User: The target is a DUF1353 domain-containing protein from Pseudomonadota.

Target sequence: MLKQPRLQPSALTNKYELTWDFEIQVDGVDIVVPKYFRYDGASIPAVAWQITFTPFHPDIMMPALVHDWLFYNHQVEREQADDFLYQLLRQNGVDNLRANMIWGAVRAGGHFFWDNDEEDKEFLRKLYRLVKNRPNINRYHFPQEIVNTA

Starting minibinder sequence: SMTFEEWLKLLKDNATEEEKAKLAKIDRATLEASLEGYRKHNGASDETDEEMMEEMIEFLRNI

This is the structural model for those sequences.
Amino acid sequence: MLKQPRLQPSALTNKYELTWDFEIQVDGVDIVVPKYFRYDGASIPAVAWQITFTPFHPDIMMPALVHDWLFYNHQVEREQADDFLYQLLRQNGVDNLRANMIWGAVRAGGHFFWDNDEEDKEFLRKLYRLVKNRPNINRYHFPQEIVNTA
Amino acid sequence: SMTFEEWLKLLKDNATEEEKAKLAKIDRATLEASLEGYRKHNGASDETDEEMMEEMIEFLRNI
């Protein structure tokens, strides 16, 4: 099993917050999810959770956290973010069928969640302000629009 | 690599009764995308997409 993120319950319903940066490398790409990022599995369409798992399953949570972050920061293209989800699920022990059904769900429905709306951008600005003085600031890959308007 | 029949059998072997009930209601677009995932990650099948889709739908009806 790959390393797990350190999460605590958020004051917001059904959300968990990172208590430490979570760092992982996938297919040669370094991804650092910042402390304070709130996870709820929003980048993965609800139909995936109707099929086989919840976003809180121990084998799902880390892959979904990374996918959620990539849907905010656009460090890679959407197709690559979806492929990283598949790879992390498989590496984390999710069987081939379930991993492919989750991948299929994000390919079929993930486009709706890819474009950050103003609420998403406001969240990113607040997050940026919380972490801008941390040593890893350049490793988070905050979008330039967010940096310029935080 | 895993055959398509073996892939479908994972569903029977690993799904809970609750999951099986949810799969009976899954929409066609999600099934089609899941088959694309199978082909991408497990390699070629001799079956057409239509044949695989019909096989999956029948499998889900009998699970």

Model: The structures and outcomes discussed here are a model's predictions, plausible but untested by experiment.

User: What does Glu36→Ile do to the binder?

Model: This mutant is predicted to bind more weakly. Glu36, in helix 3, lies against the target's Trp103, whereas the mutant has no reliable placement. Branched isoleucine may follow that ring less well than flexible glutamate.

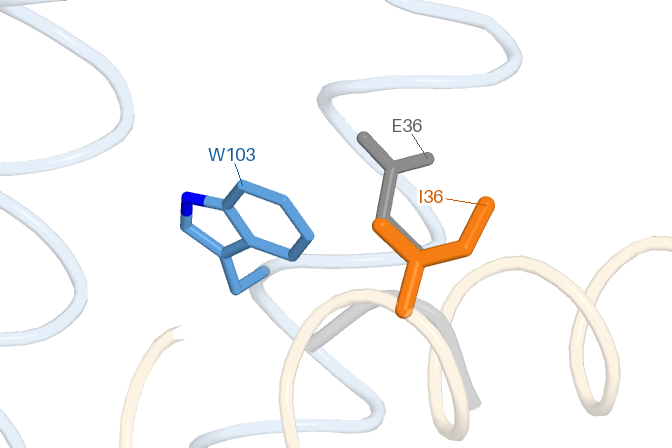
Glu36→Ile beside target Trp103, with the old side chain gray, the new one orange and the target blue. These views use one predicted model apiece and draw its polar contacts as dashes; the text goes by what most predictions agree on, which may be fewer bonds.

User: What about Asn42→Tyr?

Model: Predicted affinity is lower. Asn42 in helix 3 hydrogen-bonds to target Asn96, and a bulky ring probably cannot replace that small amide. The mutant's own contacts are uncertain.

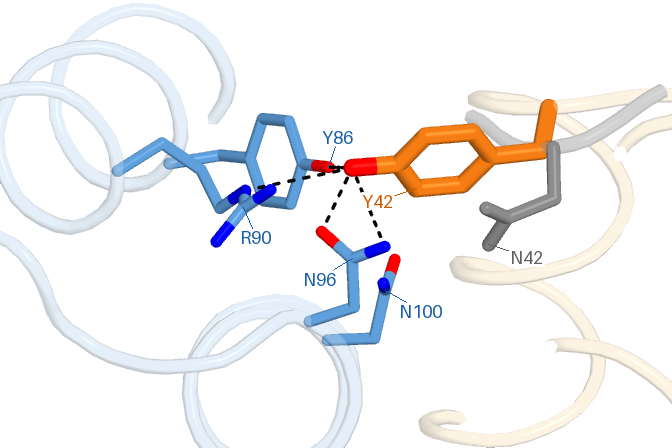
Asn42→Tyr with target Tyr86, Arg90, Asn96 and Asn100.

User: And Gly37→Tyr?

Model: It ranks lower. Gly37 in helix 3 just grazes target Asn100 and Trp103. The model cannot settle how the mutant docks, but a large side chain may hold the helix away from the target.

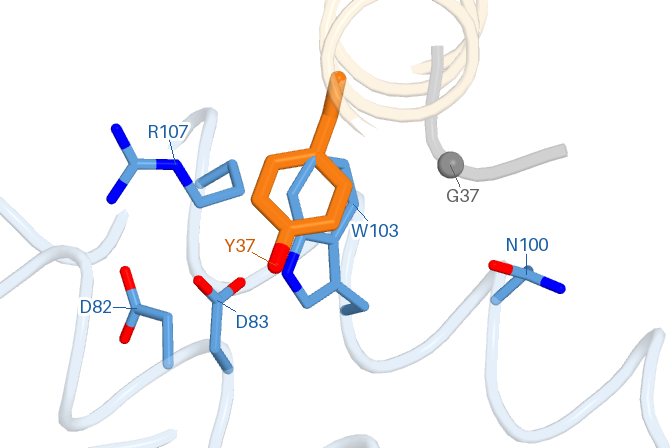
Gly37→Tyr overlaid on the parent's pose, with target Asp82, Asp83, Asn100, Trp103 and Arg107.

User: How does Tyr38→Gln fare?

Model: Predicted binding is reduced. Tyr38, also in helix 3, only brushes target Asn100, and the mutant's position is unclear, so the contacts do not explain the loss.

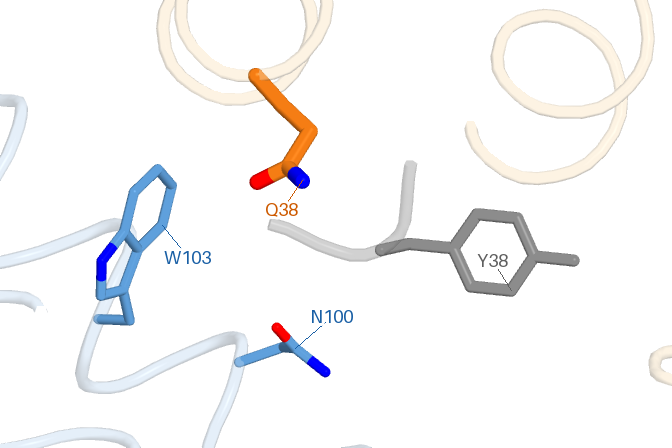
Tyr38→Gln overlaid on the parent's pose, with target Asn100 and Trp103.

User: What happens with His41→Ile?

Model: The substitution is expected to reduce affinity. His41 in helix 3 rests against target Tyr86 and Trp103 and hydrogen-bonds to Asn100. Isoleucine has neither a ring nor a polar group, which may be why no dependable complex emerges.

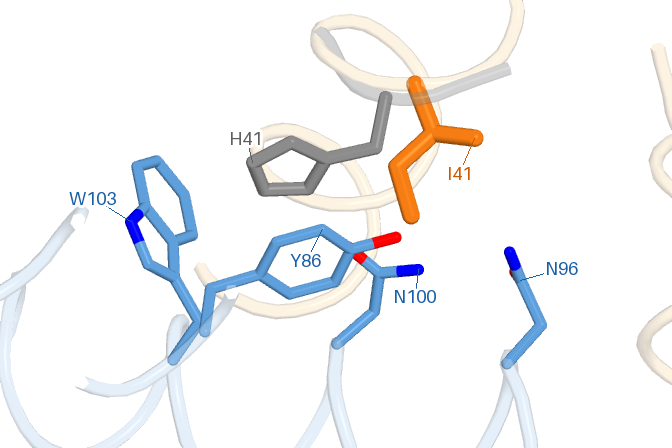
His41→Ile overlaid on the parent's pose, with target Tyr86, Asn96, Asn100 and Trp103.

User: And His41→Tyr?

Model: This also ranks lower, with no trustworthy docking. Tyrosine is aromatic and polar but longer than histidine, suggesting that size and hydrogen-bond geometry both matter here.

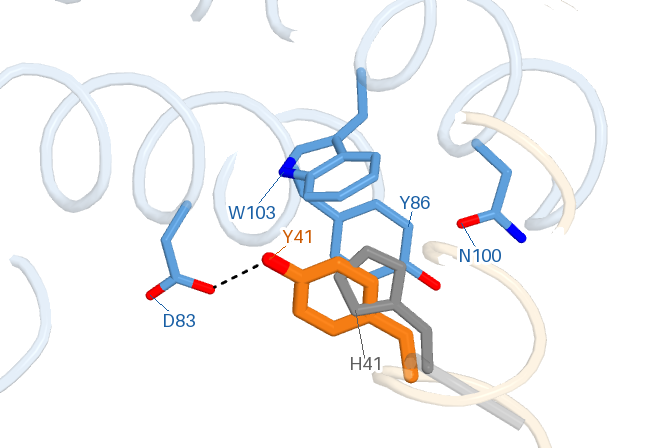
His41→Tyr with target Asp83, Tyr86, Asn100 and Trp103.

User: What does Ala33→Val do?

Model: It lowers predicted affinity. Ala33 in helix 3 sits against target Gly104, where the absence of a side chain lets helices approach closely. Valine may crowd that spot, although its contacts are unresolved.

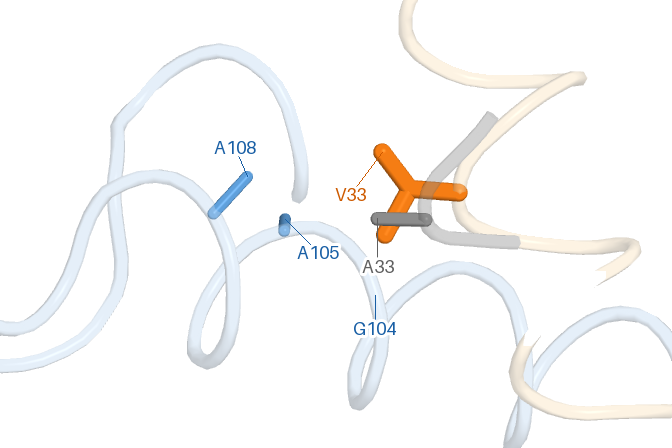
Ala33→Val with target Gly104, Ala105 and Ala108.

User: How about Ala15→Ser?

Model: Weaker binding is predicted. Ala15, in the loop after helix 1, scarcely reaches target Arg98. The more polar mutant cannot be placed reliably, leaving the cause unclear.

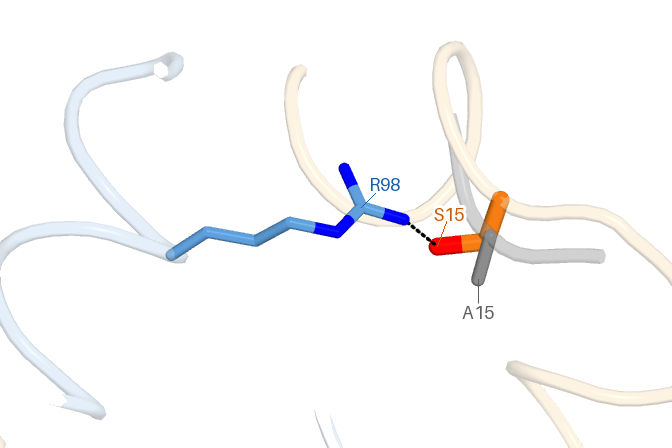
Ala15→Ser with target Arg98.

User: And Ala33→Leu?

Model: Predicted binding is reduced, and the binding arrangement is uncertain. Like valine, leucine is probably too large opposite target Gly104. The starting design remains the parent sequence.

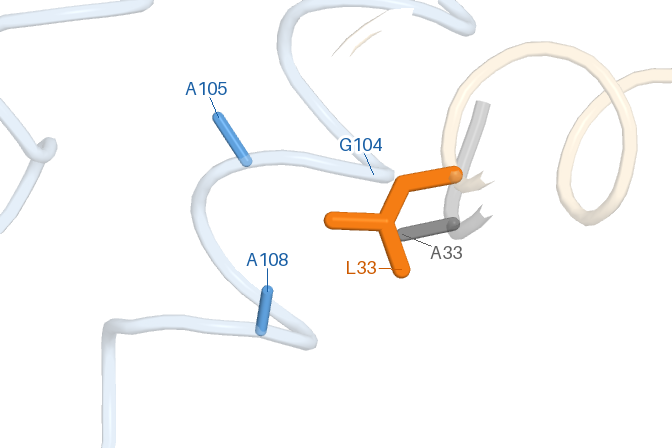
Ala33→Leu with target Gly104, Ala105 and Ala108.

User: What about Leu35→Ile?

Model: This mutant is predicted to bind much more tightly and becomes the parent sequence. Neither side chain at this helix 3 position touches the target consistently, but the binder shifts. In its helix 4, Met56 gains contact with target Met101, and Phe59 with target Ile51 and Leu97. Binder Met2 leaves target Asn96, while binder Trp7 loses its hydrogen bond to Asn96 and its packing against Leu97. The altered branching may repack the binder, bringing helix 4 onto this hydrophobic patch.

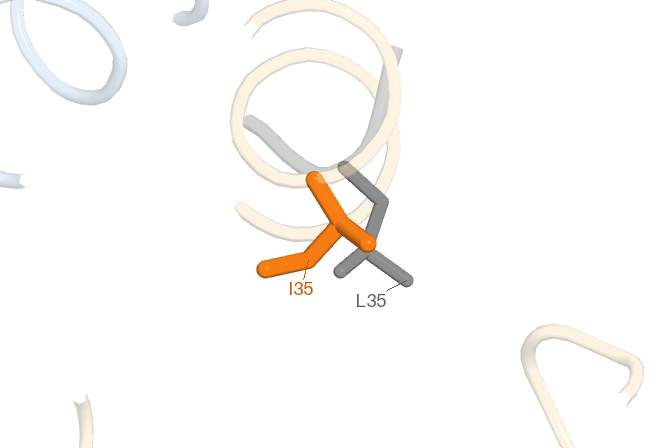
Leu35→Ile, with no target residue near enough to show.

User: How does Phe59→Ala fare?

Model: It ranks far lower than the new parent sequence. Phe59 nestles among target Ile51, Leu97, Arg98 and Met101, while alanine reaches only Leu97. Removing the ring probably leaves much of that surface uncovered.

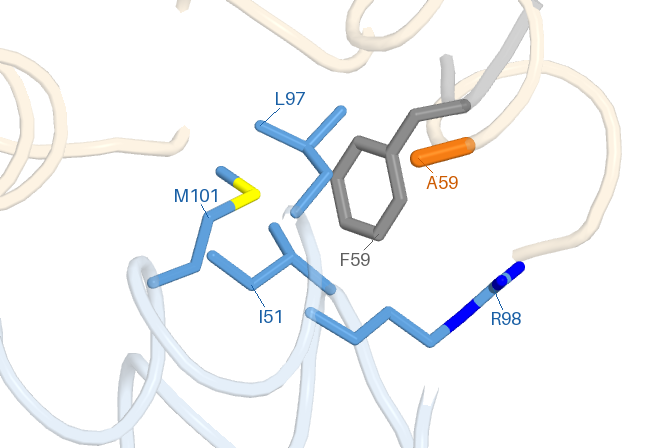
Phe59→Ala with target Ile51, Leu97, Arg98 and Met101.

User: And Ser34→Tyr?

Model: Predicted affinity is lower. Ser34 in helix 3 meets target Met101, and tyrosine keeps that contact while adding Leu97 and Asn100. The wider contact does not help, perhaps because the ring crowds a closely fitted surface.

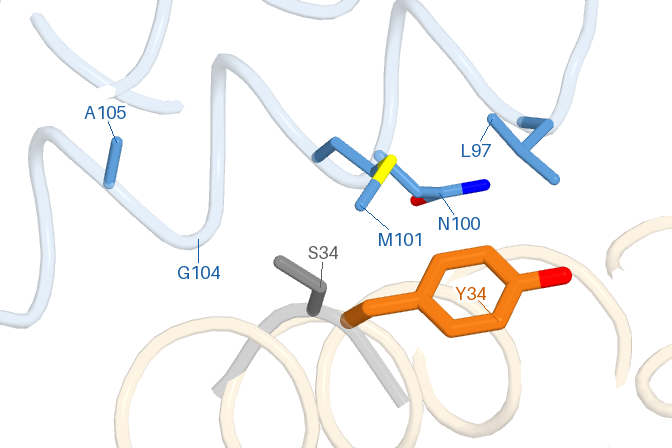
Ser34→Tyr with target Leu97, Asn100, Met101, Gly104 and Ala105.

User: What does Asn42→Leu do?

Model: It is expected to reduce affinity sharply. Asn42 only skims target Asn96 in this parent, yet the mutant has no convincing docked position. Together with the tyrosine result, this suggests a preference for a small polar amide.

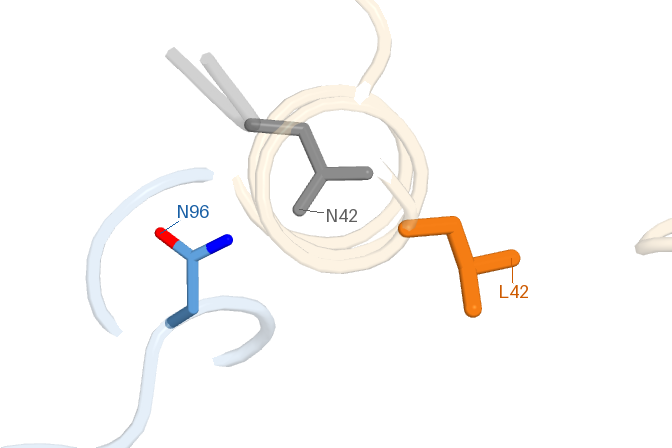
Asn42→Leu overlaid on the parent's pose, with target Asn96.

User: What about His41→Asn?

Model: The mutant is predicted to bind more weakly. Asparagine retains the contact with target Tyr86 and the hydrogen bond to Asn100, but loses Trp103. Of the residues tried here, histidine seems best able to combine ring packing with that bond.

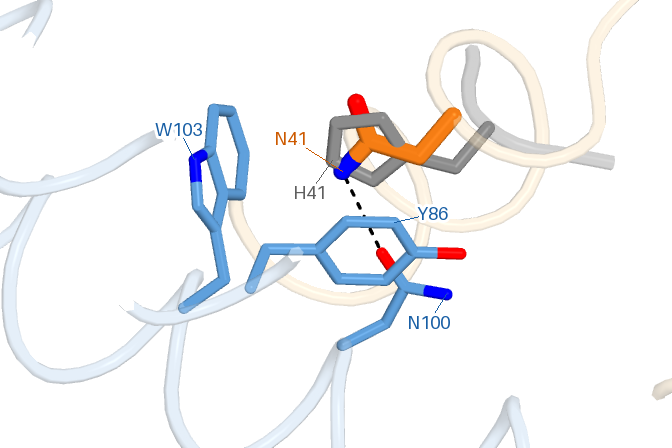
His41→Asn with target Tyr86, Asn100 and Trp103.

User: And Gly37→Ile?

Model: Predicted binding is greatly reduced. Isoleucine presses against target Asn100 and Trp103, which glycine hardly reaches, and binder His41 gains a hydrogen bond to target Tyr86. Despite these gains, added bulk may disturb the seating of helix 3, as with tyrosine at this position.

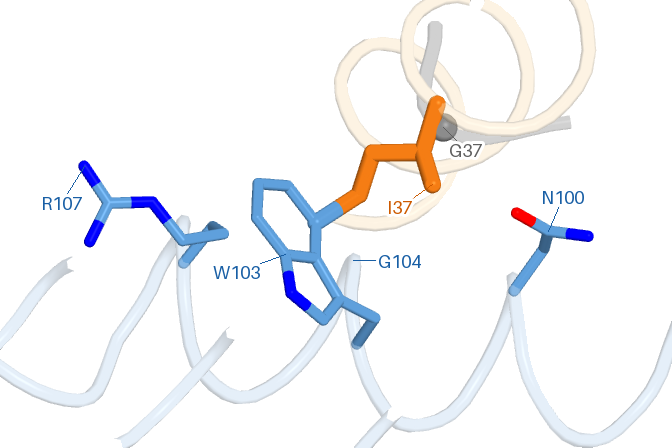
Gly37→Ile with target Asn100, Trp103, Gly104 and Arg107.

User: How does Glu55→Lys fare?

Model: It ranks higher and is carried into the parent sequence. Both side chains at this helix 4 position make only glancing contact with target Leu97, so contacts do not explain the gain. The charge reversal may act indirectly.

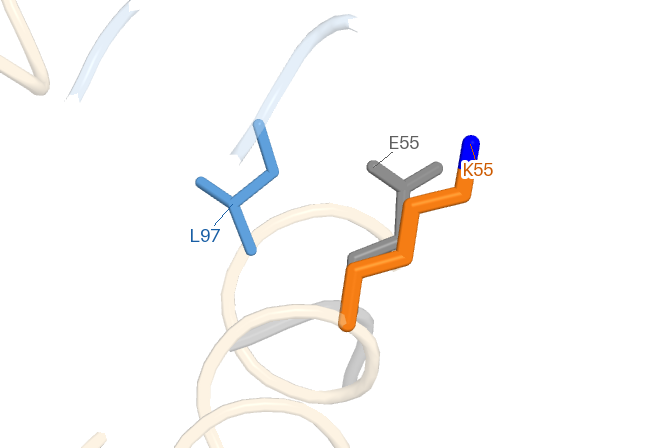
Glu55→Lys with target Leu97.

User: What happens with Leu10→Lys?

Model: Predicted binding is improved, and this substitution is also kept. Neither this parent's leucine in helix 1 nor the lysine has a lasting target contact. Elsewhere, binder Lys40 gains salt bridges to target Glu79 and Asp83, and binder Met52 meets target Leu97. Binder Ile26 and Ile63 lose contact with target Met101 and Ile51, respectively, and binder Ser34 loses a hydrogen bond to the backbone of target Asn100. The benefit probably comes from this rearrangement.

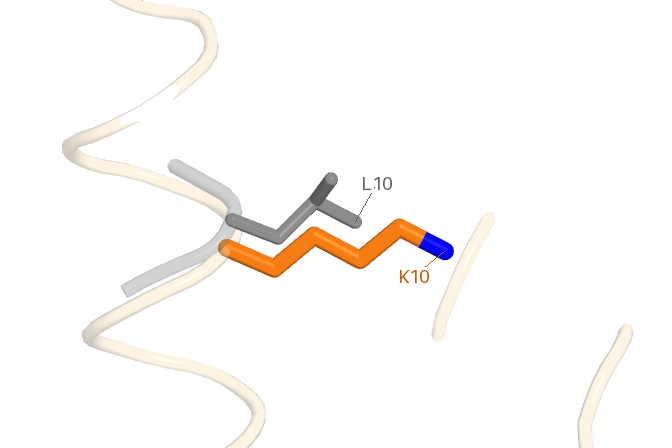
Leu10→Lys, with no target residue near enough to show.

User: Which design is best overall?

Model: The one combining Leu35→Ile, Glu55→Lys and Leu10→Lys. It ranks far above the start and has a confidently predicted interface.

Its sequence is: SMTFEEWLKKLKDNATEEEKAKLAKIDRATLEASIEGYRKHNGASDETDEEMMEKMIEFLRNI

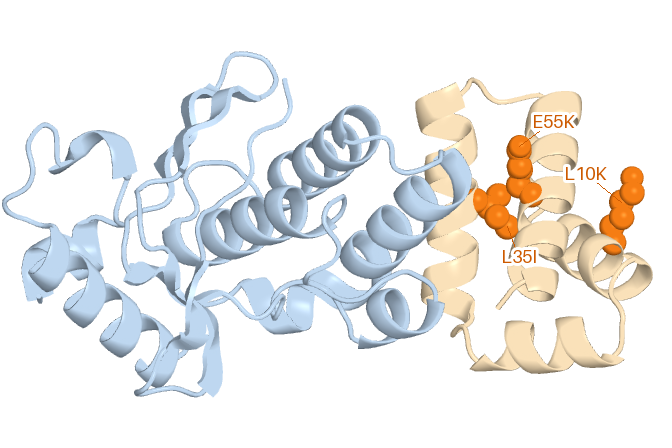
The final complex, with the target pale blue, the binder pale orange and the side chains changed from the start as orange spheres.

User: What does this target want from a binder?

Model: The predictions favor an interface carried by binder helices 3 and 4. Helix 3 does best with small residues where it approaches closely: Ala33 against target Gly104, Ser34 against Met101, and Gly37 near Asn100 and Trp103. Further along, the favored binder residues are a compact polar ring, His41, for target Tyr86, Trp103 and Asn100; a small amide, Asn42, for target Asn96; and aromatic Tyr38 for target Asn96, Leu97 and Asn100. The binder's positive Lys40 pairs with target Glu79 and Asp83, although no mutant tests it directly.

On helix 4, the large ring of Phe59 covers the target's hydrophobic patch of Ile51, Leu97 and Met101, alongside binder Met52 and Met56.

The predictions disfavor enlarging binder positions 33, 34 or 37, shrinking Phe59, and every replacement tried for Ala15, Glu36, Tyr38, His41 and Asn42. They favor keeping the contact face intact and adjusting positions at or beyond its edge, as with Ile35, Lys55 and Lys10.